The target is a DUF5640 domain-containing protein from Pseudomonadota.

Target sequence: MQERLERDAPLPTEMQGHWVDVDDPSTGLVVSGGEVTYSGQGVDYDYKLIGQADGAVTVSLKVNDESKDDTFQRSNITELVITPDGELHAYNVKFASQFARVSR

Starting nanobody, numbered sequentially along the chain: QVQLQESGGGLVQPGGSLRLSCAASGFFFSSSNMSWVRQAPGEGREWVSSIFADSGQTYYADSVKGRFTIARDNVKNTLYLLMDSLKSDDTAVYYCARYYRSLHELSWGQGTQVTVSS

The two are predicted to dock like this:
Amino acid sequence: MQERLERDAPLPTEMQGHWVDVDDPSTGLVVSGGEVTYSGQGVDYDYKLIGQADGAVTVSLKVNDESKDDTFQRSNITELVITPDGELHAYNVKFASQFARVSR
Amino acid sequence: QVQLQESGGGLVQPGGSLRLSCAASGFFFSSSNMSWVRQAPGEGREWVSSIFADSGQTYYADSVKGRFTIARDNVKNTLYLLMDSLKSDDTAVYYCARYYRSLHELSWGQGTQVTVSS
């Protein structure tokens, strides 16, 4: 079961902070409150769905205008998952990447 | 342990149809986003289609839109790809994938070969 929250509500505590792509340290992901920034560009979404699957905490970023959904999903990171191991995975309909927390 | 087993591939003529299946186990299939990817000989992997668990929303690569249909059966833990109007460019090994673990080799099966030739 998923909980719907507006953009200004924070993402789960486990996702907050600064992350780098494990295969490309120049690619970063920053979660600050309700804001998600991928490679220096903010994801412009309207609401989020927060849930759990297989012990993982999940967030799906959504737009209100359904006619924009296909472009939104192709152009942005739209799905974030914290695995039970504490790894962050972020993806959209086309690609997925694993991120590691920036230490200290 | 996540297991994915693809089936349903074969040799068809251009314009033909196939239905691919992917039997899934070892995870909560009904709550997982799923996709099909394909790989032609000597090429990188190409995303084909995705279906999301939360809304049932489906997405397609431009090259297959209007010809392919992704579907899921959450009772049978099975993902499908219905392929119509097949072309020679569709020749590839087709894999199903669980999205957030798609980079893991254990998240893909051996695939199923689709060959479209006249």
């Amino acid at each position: 079961m998923q909980e719907r929250l507006e953009r200004d509500a924070p993402l789960p505590t486990e996702m907050q902070g600064h992350w780098v792509d494990v295969d490309d340290p120049s690619t970063g992901l920053v979660v600050s409150g309700g804001e998600v920034t991928y490679s220096g560009q903010g994801v412009d979404y309207d609401y989020k769905l927060i849930g759990q699957a297989d012990g993982a905490v999940t967030v799906s970023l959504k737009v209100n205008d359904e006619s924009k959904d296909d472009t939104f999903q192709r152009s942005n990171i739209t799905e974030l998952v914290i695995t039970p191991d504490g790894e962050l995975h972020a993806y959209n309909v086309k690609f997925a990447s694993q991120f590691a927390r920036v230490s200290r | 342990q996540v297991q994915l087993q693809e089936s349903g591939g074969g040799l068809v003529q251009p314009g033909g149809s196939l239905r691919l299946s992917c039997a899934a186990s070892g995870f909560f299939f009904s709550s997982s986003n799923m996709s099909w990817v394909r790989q032609a000989p000597g090429e990188g992997r190409e995303w084909v289609s995705s279906i999301f668990a939360d809304s049932g929303q489906t997405y397609y690569a431009d090259s297959v839109k209007g010809r392919f249909t992704i579907a899921r059966d959450n009772v049978k833990n099975t993902l499908y790809l219905l392929m119509d109007s097949l072309k020679s460019d569709d020749t590839a090994v087709y894999y199903c994938a669980r999205y957030y673990r798609s980079l893991h080799e254990l998240s893909w099966g051996q695939g199923t070969q689709v060959t479209v030739s006249s």

Every structure and every change in binding described here is computed, not measured.

The first candidate is Tyr99Leu in the binder's CDR3, where the tyrosine lies against the target's Tyr91, Asn92 and Val93 and hydrogen-bonds to the backbone of the last two. In the predictions, the replacement appears to boost binding, and this becomes the working design. Leucine keeps the packing on Tyr91 and Val93 without the hydrogen bonds, while binder Tyr100 settles against target His89. Such small rearrangements may help, but the cause is uncertain.

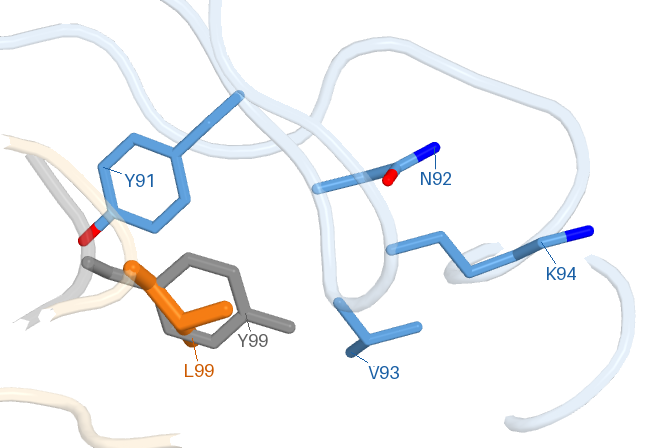
Tyr99Leu, with the old side chain in gray, the new one in orange, and target Tyr91, Asn92, Val93 and Lys94 in blue. Here and below, any dashes link polar atoms that lie close in one sampled model; a bond that most other predictions lack is treated as absent in the text.

Tyr100Ile alters the next CDR3 residue, which rests on the target's strand residues Val81, Thr83, His89 and Tyr91. Compared with the working design, it produces far looser predicted binding and is dropped. No reliable bound arrangement emerges, so there are no new contacts to interpret.

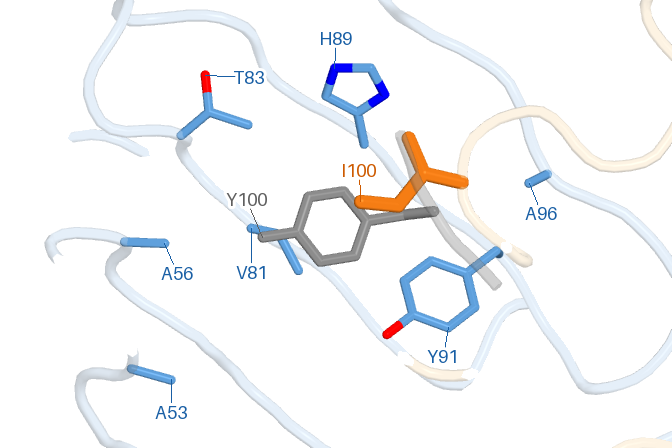
Tyr100Ile beside target Val81, Thr83, His89 and Tyr91.

Tyr100Asp puts a short, acidic side chain in place of the same ring. It likely makes the binder neither tighter nor looser, and tyrosine stays. Of the four target residues, aspartate touches only Tyr91, and some contacts elsewhere disappear. The contacts do not explain why this is tolerated.

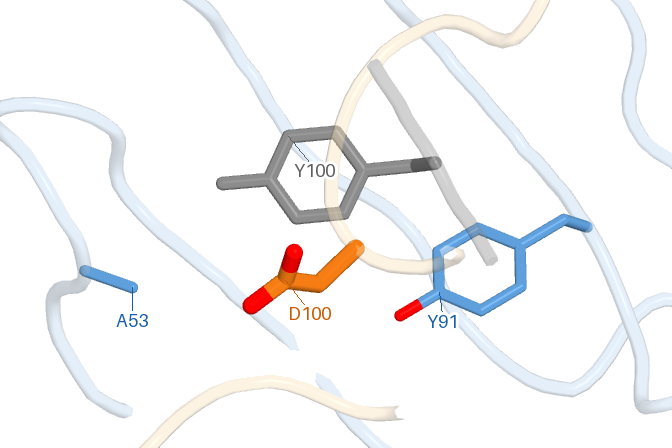
Tyr100Asp near target Ala53 and Tyr91, with the old binder laid onto the new pose.

Leu103Ala trims a CDR3 side chain that leans on target Gln98. With alanine in place, the binder is predicted to hold the target about as before, and leucine is retained. Alanine finds no lasting partner, while binder Asp54 gains a salt bridge to target Lys62. The leucine's contact seems dispensable.

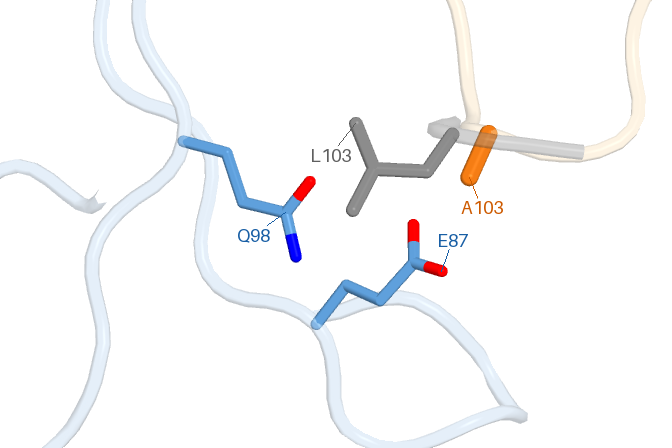
Leu103Ala near target Glu87 and Gln98.

Tyr59Pro replaces a CDR2 tyrosine that hydrogen-bonds to target Asp69 and sits against Gln73 and Val93. Predicted binding after this change is sharply reduced, and the candidate is set aside. The complex cannot be modelled with confidence. Proline lacks both the aromatic ring and the hydroxyl, and it may also distort the backbone.

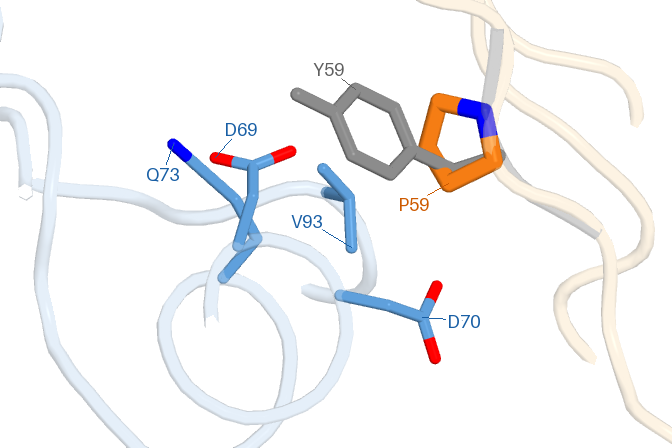
Tyr59Pro laid onto the earlier design's pose, with target Asp69, Asp70, Gln73 and Val93.

Tyr100Lys exchanges the ring covering target Val81, Thr83, His89 and Tyr91 for a flexible, positively charged chain. Its computed binding falls far short of the working design's, so it is discarded. Again no dependable pose is found. A positive charge may be hard to accommodate on this patch.

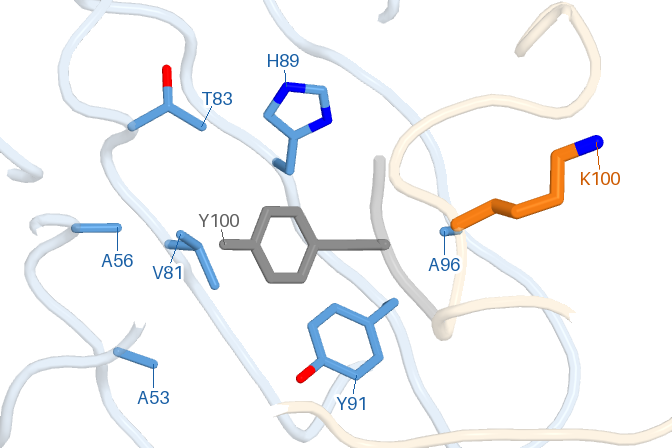
Tyr100Lys laid onto the earlier design's pose, with target Val81, Thr83, His89 and Tyr91.

Phe28Thr moves to CDR1, where phenylalanine presses against the target's Asp54 and bonds to it through the binder's backbone. In the model, it appears to strengthen binding, and it joins Leu99 in the working design. Threonine keeps the backbone hydrogen bond and adds one from its side chain. A hydroxyl plausibly suits a carboxylate better than a nonpolar ring does. The gain comes despite lost salt bridges from binder Asp62 to target Arg74 and from binder Arg98 to target Asp54.

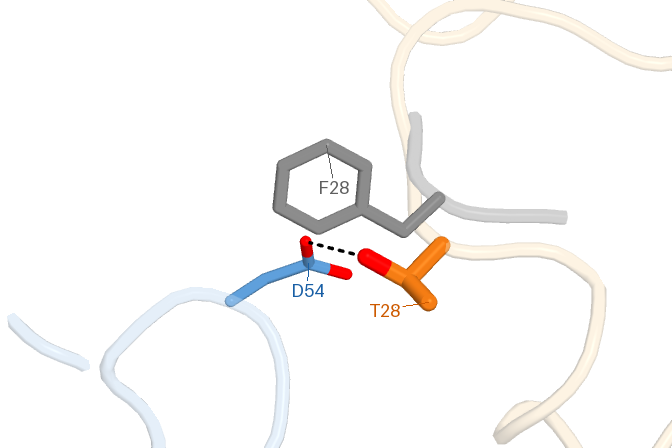
Phe28Thr beside target Asp54.

Phe27Arg changes the adjacent CDR1 residue, which only grazes target Asp54. Against the working design, it gives much looser modelled binding and is not kept. Arginine forms no stable contact despite the nearby negative charge, and binder Thr28 loses its backbone bond to that aspartate. The ring at position 27 may help hold CDR1 in shape.

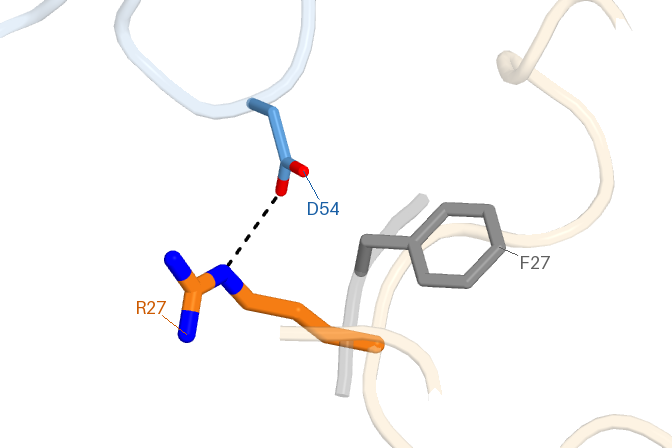
Phe27Arg near target Asp54.

Ser50Met enlarges a CDR2 residue that touches target Val93 and hydrogen-bonds to its backbone. This is expected to make the nanobody a far looser binder, so serine stays. Methionine still touches Val93 but loses the bond, and binder Leu99 loses contact with that valine. The longer chain probably crowds a tight spot.

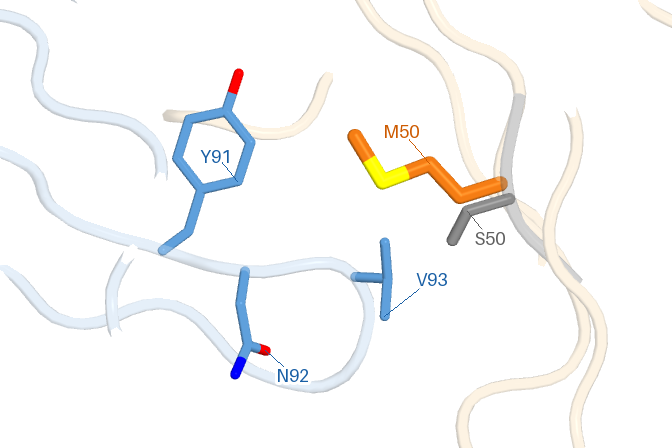
Ser50Met beside target Tyr91, Asn92 and Val93.

Tyr59Phe removes only the hydroxyl from a tyrosine that bonds to target Asp69 and now lies along Asp69, Asp70, Gln73 and Val93. With this replacement, the binder is predicted to hold the target more loosely, and it is rejected. Phenylalanine preserves the other contacts but loses Asp69, which suggests that the hydrogen bond itself contributes.

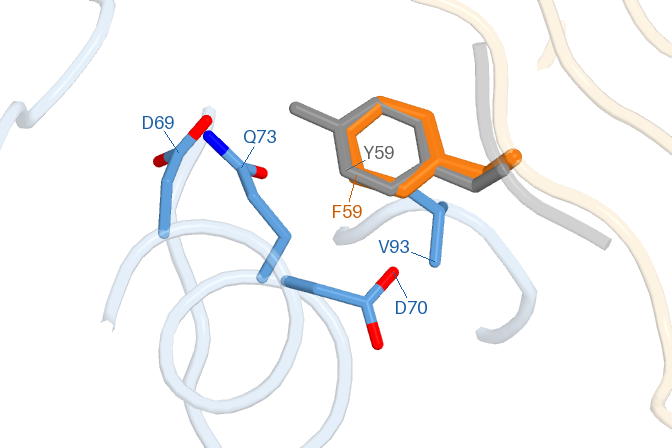
Tyr59Phe with target Asp69, Asp70, Gln73 and Val93.

Thr28Asn swaps out the threonine that bonds to target Asp54 through both backbone and side chain. Computed binding afterwards is reduced, and threonine remains. Asparagine keeps only the backbone bond. Being polar is apparently not enough, since the donor also has to sit at a suitable distance and angle.

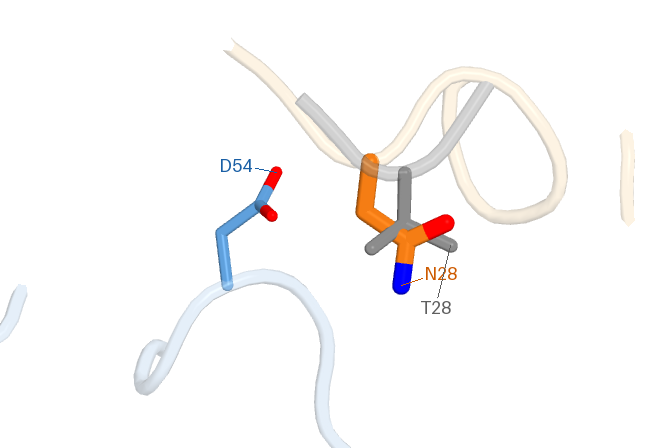
Thr28Asn beside target Asp54.

Tyr100Asn places a short amide where the ring currently meets target Val81, His89 and Tyr91. In predicted binding it greatly underperforms the working design and is dropped. Asparagine touches Tyr91 and makes a backbone hydrogen bond to His89, but no longer reaches Val81. Lost packing cannot be the whole explanation, because the similarly sized aspartate is tolerated in an earlier working design.

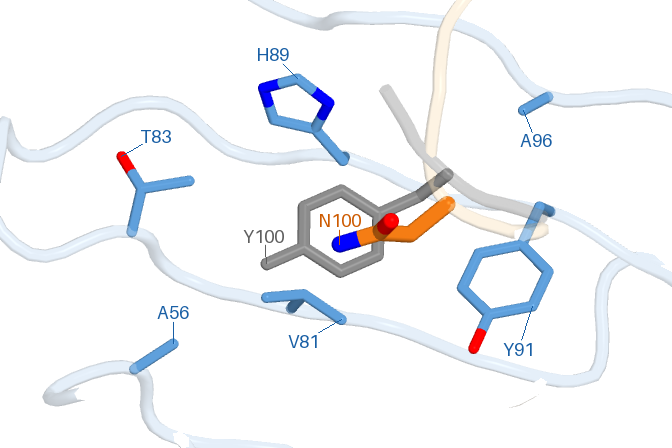
Tyr100Asn with target Val81, Thr83, His89 and Tyr91.

Tyr100Gln offers a longer amide to those same three target residues. By the calculations, it appears to compromise binding, and tyrosine is kept. Glutamine reaches Val81 and Tyr91 and hydrogen-bonds to His89, which may be why it costs less than asparagine.

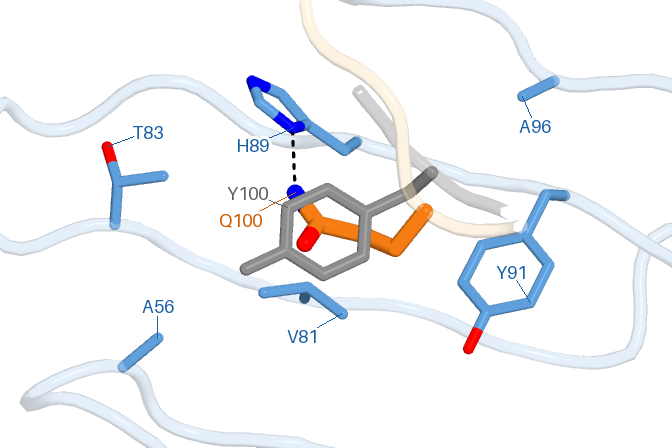
Tyr100Gln with target Val81, Thr83, His89 and Tyr91.

Phe27Tyr adds a hydroxyl to the CDR1 ring that brushes target Asp54. It produces predicted binding roughly equivalent to that of the working design, which stays unchanged. Tyrosine makes the same glancing contact. Taken with the arginine result, this fits a structural role for an aromatic ring here.

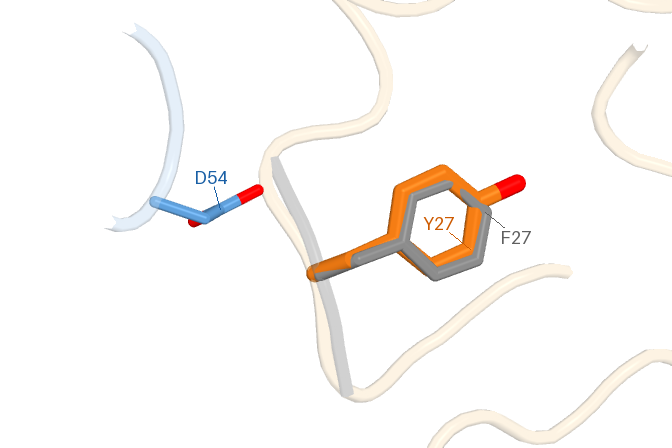
Phe27Tyr near target Asp54.

Leu99Tyr restores the starting residue where leucine rests on target Tyr91 and Val93. It is predicted to make the nanobody a tighter binder and is carried forward. Tyrosine keeps both contacts and hydrogen-bonds to the Val93 backbone, while binder Ser50 gives up its own bond there. The opposite replacement is favored when position 28 is phenylalanine, so the preference may depend on context or reflect variability in the predictions. The contacts do not settle which.

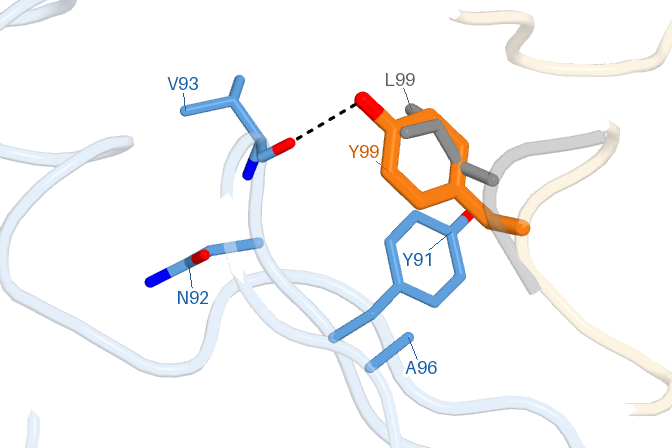
Leu99Tyr with target Tyr91, Asn92, Val93 and Ala96.

Phe52Lys replaces a CDR2 ring lying across target Gln73, Glu79 and Val93. Once lysine is in place, the modelled binder holds the target far more loosely, so phenylalanine stays. Lysine gains a hydrogen bond to Gln73 and a salt bridge to Glu79, but both it and binder Tyr99 lose Val93. The new polar contacts probably cannot repay the lost nonpolar packing.

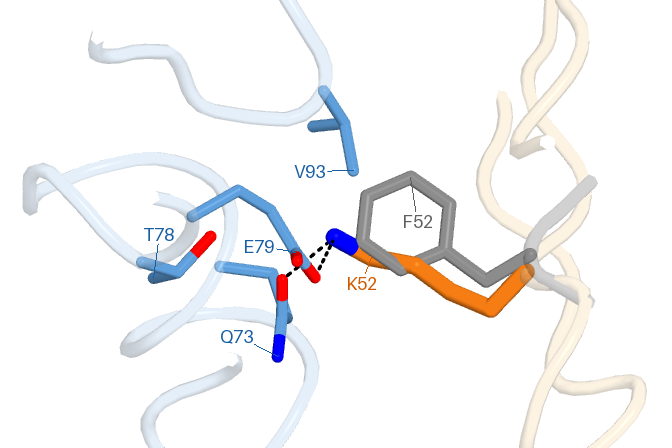
Phe52Lys with target Gln73, Thr78, Glu79 and Val93.

The best design overall is the working design after Leu99Tyr: QVQLQESGGGLVQPGGSLRLSCAASGFTFSSSNMSWVRQAPGEGREWVSSIFADSGQTYYADSVKGRFTIARDNVKNTLYLLMDSLKSDDTAVYYCARYYRSLHELSWGQGTQVTVSS

Because position 99 has returned to tyrosine, it differs from the start only by Phe28Thr. Its predicted binding is far better than the start's, and its interface is modelled with confidence.

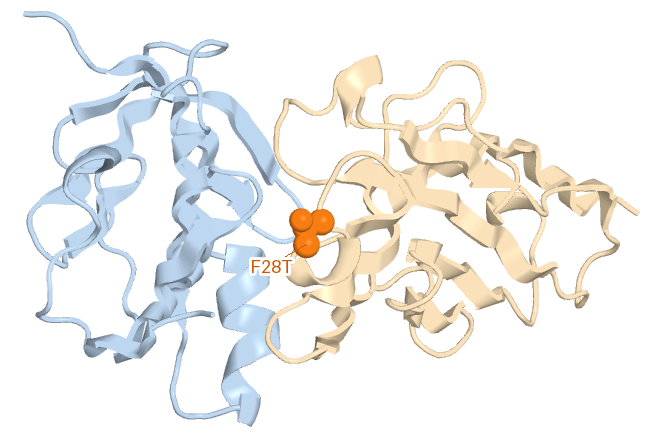
The whole final complex, with the target in pale blue, the binder in pale orange and the Phe28Thr side chain as orange spheres.

The predictions favor a binder that surrounds the target's loop residue Val93 with large, mostly aromatic side chains: Trp47, Phe52, Tyr59 and Tyr99, although leucine can also serve at 99. Hydrogen bonds border this core. They favor threonine at binder position 28 for target Asp54, and tyrosine at 59 for target Asp69. Binder Tyr100 covers target Val81, Thr83 and His89, and only aspartate matches it among the replacements tried. Other modelled links, not varied here, join binder Asn33 to target Tyr91, binder Asp54 to target Lys62, and the binder's Tyr60 backbone to target Arg74.

Elsewhere on the binder, the predictions favor a small serine at 50 and an aromatic ring at 27, while 103 tolerates trimming. They argue against methionine at 50, proline or phenylalanine at 59, phenylalanine or asparagine at 28, and isoleucine or an amide at 100. They also disfavor trading the rings at 27, 52 or 100 for a positive charge, even where an acidic target residue lies close by.